# A nanobody against a DUF952 protein

Our target is a bacterial DUF952 domain-containing protein.

Target sequence: MNDVFKILTKEEWSDASKLGYVKTNIDENDGFIHFSTSKQLAKTLHLYFDNIDEVVLLQINEEKIHANLVYEESDSNNRTGKFPHLYGKLSTEDILNTWNIKRNAFELPLEVLSEAEINSN

Starting nanobody, numbered sequentially along the chain: DVQLVESGGGLVQPGGSLRLSCAASGFLSGIFIMGWFRQAPGKEREFIGGINLRDDFPYYAVSVKGRFTISRDNSKNTLYLQMNSLRPEDTAVYYCAARPRGSRGTPRSWDYWGQGTLVTVSS

The predicted pose of the binder on its target:
């Protein structure tokens, strides 16, 4: 339960705090809000945030968004497994926890991250 | 079974407007999302916008945001696409699509599709 996470830039989080809901360009263009499970986070950071030293990690109250949440495969051929996608609005009231995360010194090989992303549950 | 029937396509000049309709019929229980896709000749099918049926919350692809509007008539099971400020690059076959909760595959692998309606934007 609550193994649903969103990664934002600091600017995206600042905007969300002012608006009262999360809005990113990728989510708008795709027609749903992209999330990652805990097993999927490292590869998400590697593929889409590798040029950013600090991000905001949000843990989502799954119960509050469950009605519009589905798990489905990515359209991208460089991701595997099912990802949580929200076909609805993500209110800041739906967020359980936030963390500011700085890039650490370790880099895992992409093949390790890809293997870790396989969702056996 | 679910049937989707699009209407309203045609030839329009650049800068013009068209309104597409998608009538849904059949066993509609469990349909979670309806949306519009388009496919130009030689190109991949493109999601242009959708709406969840629970909240009527719409999403629009960046390429059409501000020009296209999706709305729904709850009483008639009809989805609309209002297209304004049309451009030649909007020329495509437009498809209405629907999916139940727990659909298989990817976000672009929806379960139910209409036959499409051609929109041509040309002087």
């Amino acid at each position: 339960m609550n193994d649903v996470f969103k990664i934002l830039t600091k600017e995206e989080w600042s905007d969300a705090s002012k608006l009262g809901y999360v809005k990113t360009n990728i989510d708008e263009n795709d027609g749903f809000i992209h999330f990652s499970t805990s097993k999927q986070l490292a590869k998400t950071l590697h593929l889409y945030f590798d040029n950013i030293d600090e991000v905001v990690l949000l843990q989502i109250n799954e119960e509050k968004i469950h009605a519009n949440l589905v798990y489905e495969e990515s359209d991208s051929n460089n991701r595997t497994g099912k990802f949580p996608h929200l076909y609805g609005k993500l209110s800041t009231e739906d967020i359980l926890n936030t963390w500011n995360i700085k890039r650490n010194a370790f880099e895992l090989p992409l093949e390790v991250l890809s293997e870790a992303e396989i969702n056996s549950n | 079974d679910v049937q989707l029937v699009e209407s309203g396509g045609g030839l329009v000049q650049p800068g013009g407007s068209l309104r597409l309709s998608c009538a849904a019929s059949g066993f509609l229980s469990g349909i979670f999302i309806m949306g519009w896709f388009r496919q130009a000749p030689g190109k991949e099918r493109e999601f242009i916008g959708g709406i969840n049926l629970r909240d009527d919350f719409p999403y629009y692809a960046v390429s059409v945001k501000g020009r296209f509007t999706i709305s729904r008539d709850n009483s008639k099971n009809t989805l609309y696409l209002q297209m304004n400020s049309l451009r030649p690059e909007d020329t495509a076959v437009y498809y209405c699509a629907a999916r139940p909760r727990g659909s298989r595959g990817t976000p672009r692998s929806w379960d139910y599709w209409g036959q499409g309606t051609l929109v041509t934007v040309s002087s």

Every structure and binding effect here is a computed estimate, untested at the bench.

## CDR contacts around target Tyr87

We begin with N52R in CDR2, where the binder's Asn52 hydrogen-bonds to the backbone of target Tyr87. Introduce N52R and what you get is a steep decline in predicted binding. The nanobody can no longer be placed reliably, perhaps because arginine is too long for such a close approach to the backbone.

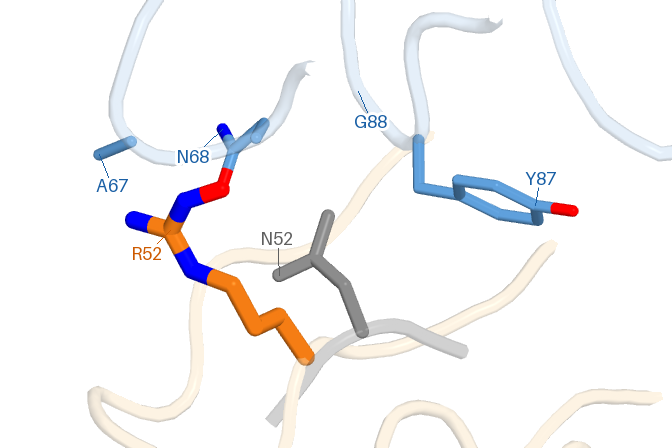
N52R near target Ala67, Asn68, Tyr87 and Gly88, with the old side chain gray, the new one orange and target residues blue. Only one of the repeated predictions is pictured each time, with dashes for its possible hydrogen bonds; the discussion ignores those that don't recur across predictions.

Next is R99K in CDR3. Arg99 forms a salt bridge with target Glu72 and a hydrogen bond with target Tyr87. According to the structural model, R99K increases binding. Lysine keeps the salt bridge and now rests against the tyrosine, so its slimmer tip may fit better. This variant becomes our parent sequence, the one we build on.

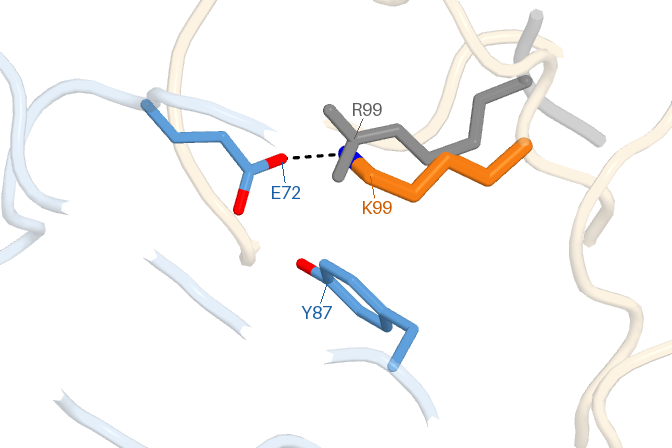
R99K beside target Glu72 and Tyr87.

In CDR1, the binder's Ile33 leans on that same tyrosine, and this round makes it tryptophan. I33W: a much worse binder, by prediction. No convincing complex emerges, which suggests there is too little room for a double ring.

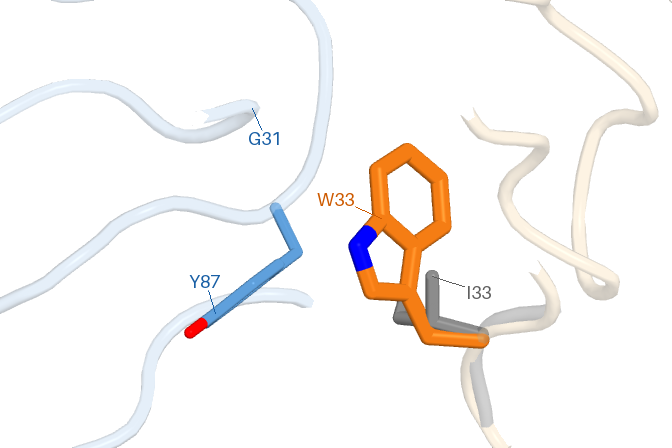
I33W laid onto the parent's pose, near target Gly31 and Tyr87.

## CDR3 along target residues 66 to 75

Now consider R101L. The binder's Arg101 hydrogen-bonds to the backbone of target His66, Ala67 and Leu69, and lies against Ala67. Against the target, the R101L variant is predicted to perform far worse than the parent sequence. Leucine only grazes Ala67. Its side chain cannot donate hydrogen bonds to backbone carbonyls, and that is probably the cost.

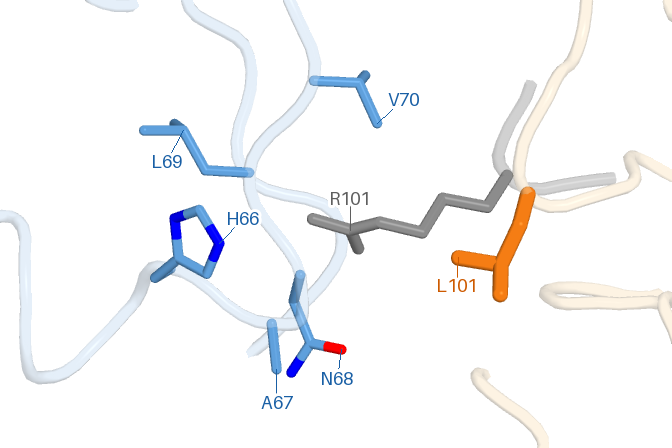
R101L beside the target stretch from His66 to Val70.

R101Q/T106H changes that arginine together with Thr106, which touches target Glu73, Ser74 and Asp75 and hydrogen-bonds to the aspartate. In this variant, the modeled bond with the target is far weaker than in the parent sequence. We have no dependable pose to inspect. Glutamine may lack the reach and charge of arginine, but histidine could share the blame.

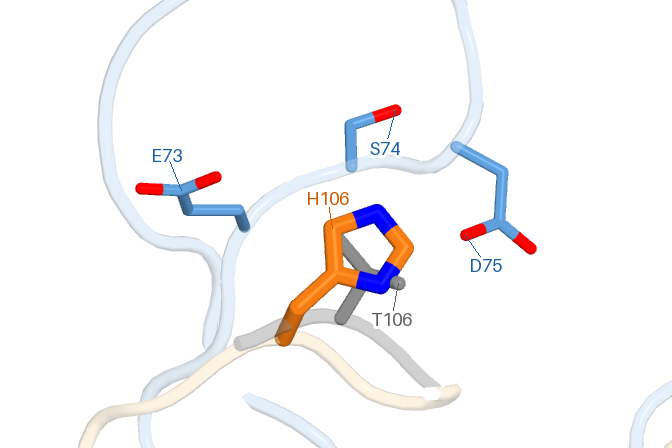
T106H near target Glu73, Ser74 and Asp75.

The next round, F57Y/T106G, revisits that threonine along with CDR2's Phe57, which lies against target Gly88 and Lys89. Introduce the pair and you get an improvement in predicted binding. Tyr57 keeps the ring's contacts, while Gly106 just brushes target Glu73 and Asp75. Nearby, binder Arg108 gains a salt bridge with target Asp30, and binder Pro107 loses touch with target Glu72. Glycine's flexibility may let the loop resettle, though we cannot credit either substitution alone. Both join R99K in the parent sequence.

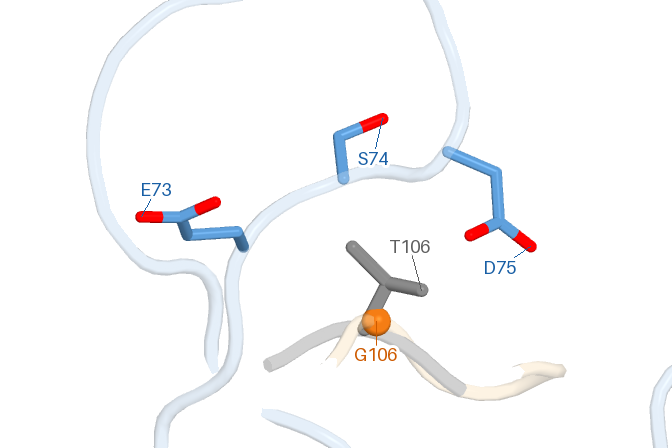
T106G near target Glu73, Ser74 and Asp75.

## The CDR loops and the neighboring framework

R54Y/K99R replaces CDR2's Arg54, which sits against target Ala67, and reverts Lys99, the partner of target Glu72 and Tyr87. According to the model, the pair sharply decreases binding. Tyr54 still meets Ala67, and Arg99 recovers its original contacts. Some contacts appear elsewhere, but framework Phe47 leaves target Asp30 and Gly31. Undoing the earlier lysine gain probably contributes, although the share due to Tyr54 is unknown.

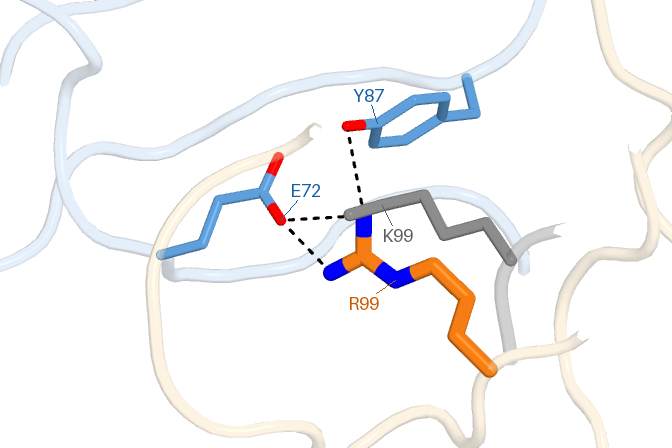
K99R beside target Glu72 and Tyr87.

What about CDR3's Pro100 and Gly102, which have no lasting contact with the target? P100N/G102T: a far worse predicted binder. The replacements make no lasting contact either, yet among other shifts, binder Tyr59 loses target Asp27, Phe32 and Ile33. Proline restricts a backbone and glycine permits unusual turns, so one or both may shape this loop.

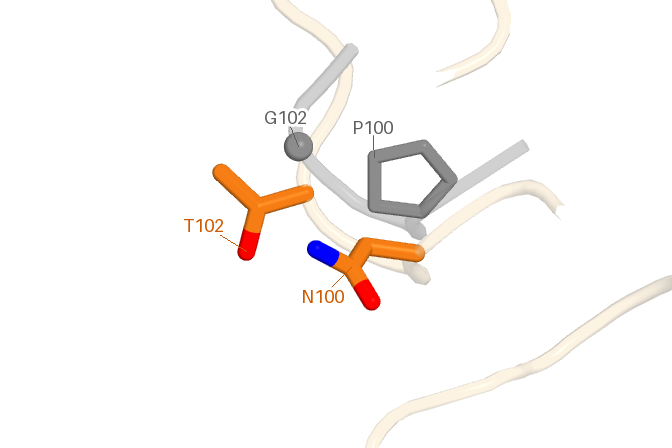
P100N/G102T, with no target residue close enough to draw.

With I33L/R54A, we return to the binder residues touching target Tyr87 and Ala67, respectively. In this variant, the computed association is much weaker than in the parent sequence. Leu33 still meets Tyr87, but Ala54 only skims target Ala67 and Asn68, and framework Phe47 again loses its contacts. Lost packing at 54 and altered branching at 33 could both matter.

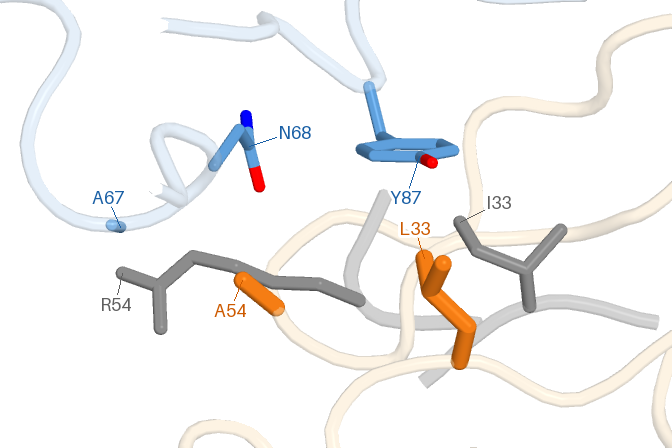
I33L/R54A near target Ala67, Asn68 and Tyr87.

## CDR2 and the target loops it faces

Y57K puts lysine in place of the binder's ring against target Gly88 and Lys89. In the model, this variant performs far worse than the parent sequence, and its placement is uncertain. A flexible chain probably cannot cover glycine as a flat ring does, and its charge may repel Lys89.

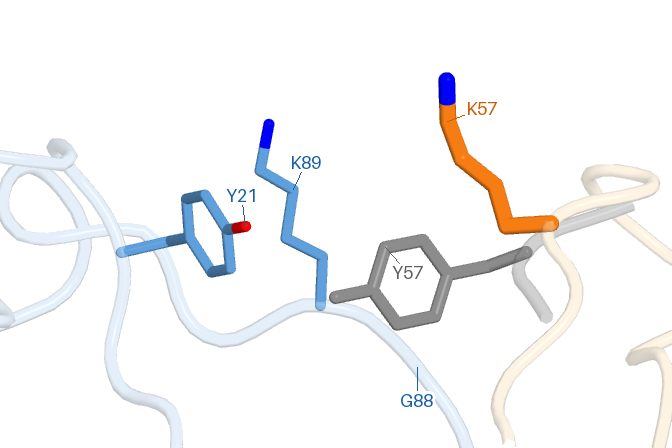
Y57K laid onto the parent's pose, near target Tyr21, Gly88 and Lys89.

L53A trims the binder's Leu53, which makes no persistent target contact. Introduce it and what you get is a large drop in expected binding. Ala53 makes none either, but binder Tyr59 loses target Asp27 and Ile33, and framework Val62 loses target Asn25. Leucine may support CDR2 from within, though the contacts alone do not establish that.

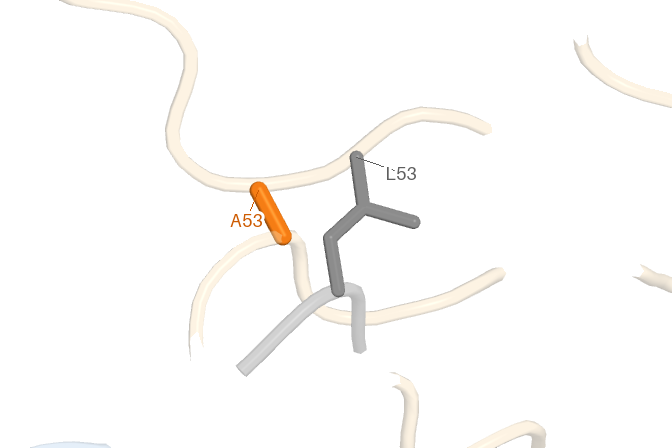
L53A, with no target residue within drawing range.

Y57V tries a small, branched hydrophobe in place of the ring facing target Gly88 and Lys89. According to the structural model, it greatly decreases binding, leaving no trustworthy pose. Valine is uncharged, so the missing ring looks like the common factor with lysine.

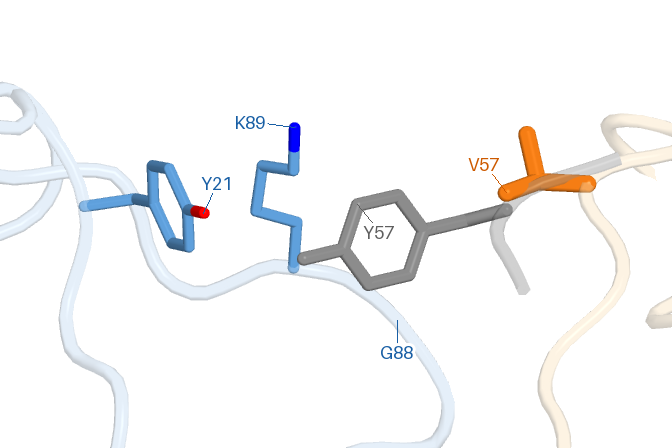
Y57V near target Tyr21, Gly88 and Lys89.

## Across the three CDRs

Now we combine substitutions at binder Ile33, against target Tyr87, and binder Gly102, which has no regular partner. I33L/G102T: a worse binder, as modeled. Leu33 keeps the tyrosine contact and Thr102 finds no partner. Framework Phe47 loses target Asp30 and Gly31, as in the other Leu33 variant, so the nanobody may be sitting differently. Neither substitution is tested alone.

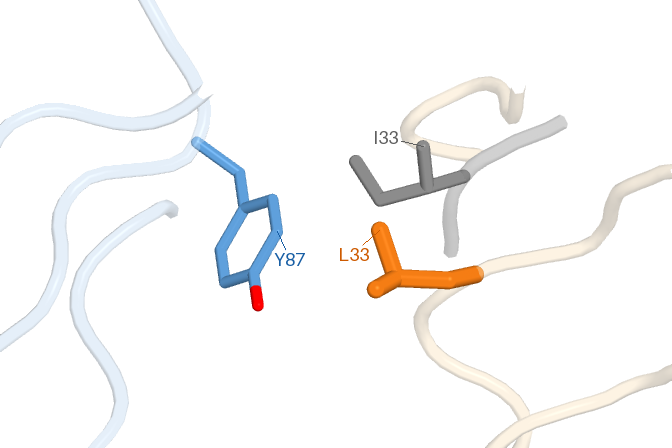
I33L beside target Tyr87.

Y57R exchanges the binder's ring over target Gly88 and Lys89 for arginine. This variant is predicted to perform much worse than the parent sequence, with no well-defined complex. Arginine's flat, charged tip apparently cannot stand in for an aromatic ring.

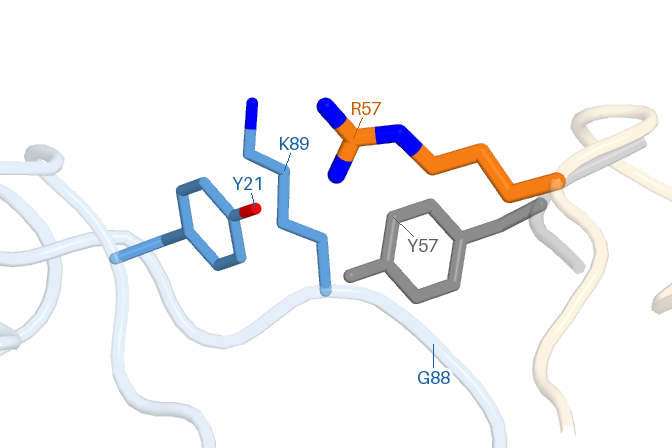
Y57R laid onto the parent's pose, near target Tyr21, Gly88 and Lys89.

R101V replaces the CDR3 arginine that hydrogen-bonds to the backbone of target His66, Ala67 and Leu69 and now rests on target Val70. In this variant, the predicted hold on the target is far weaker than in the parent sequence. Val101 makes no sustained contact, presumably because it is short and, like leucine, has no side-chain donor.

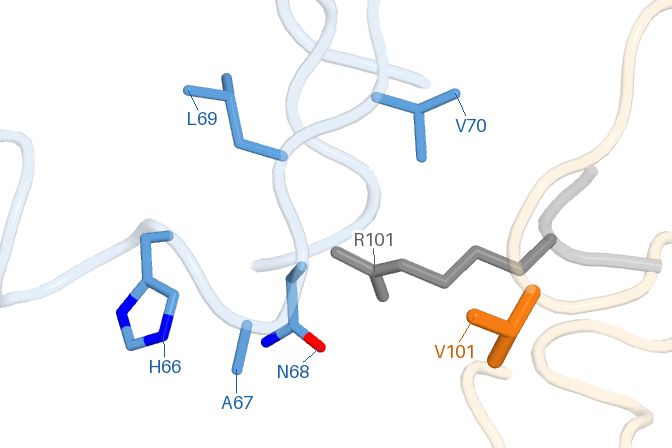
R101V beside the target stretch from His66 to Val70.

## The interface as a whole

Our best design is R99K/F57Y/T106G. It is predicted to bind far better than the starting nanobody, with moderate confidence in the modeled interface.

Final sequence: DVQLVESGGGLVQPGGSLRLSCAASGFLSGIFIMGWFRQAPGKEREFIGGINLRDDYPYYAVSVKGRFTISRDNSKNTLYLQMNSLRPEDTAVYYCAAKPRGSRGGPRSWDYWGQGTLVTVSS

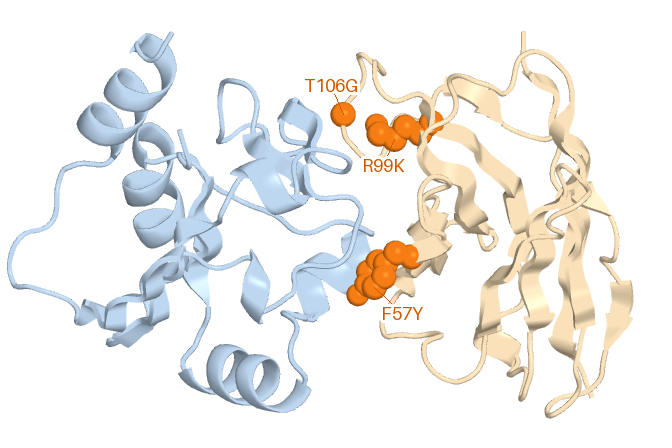
The final complex, with the target pale blue, the binder pale orange and the side chains that differ from the start as orange spheres.

So what does this target want? In CDR3, the predictions favor Arg101, a long hydrogen-bond donor reaching the target backbone around Ala67, and lysine over arginine at 99, beside target Glu72 and Tyr87. In CDR2, they favor an aromatic ring at 57 against target Gly88 and Lys89, with Tyr57 and Gly106 supported as a pair. Close to target Tyr87, they prefer the binder's compact Asn52 and Ile33.

The binder's Phe47, Tyr59 and Arg108 also carry modeled contacts, though none is varied here. Tyr59 loses some of its packing in many of the poorer variants, so it is worth watching.

The predictions argue against bulk at binder positions 33 and 52, aliphatic residues at 101, and losing the ring at 57. They also urge care with Leu53 and the Pro100/Gly102 pair, since residues with no lasting target contact may still hold the binding loops in shape.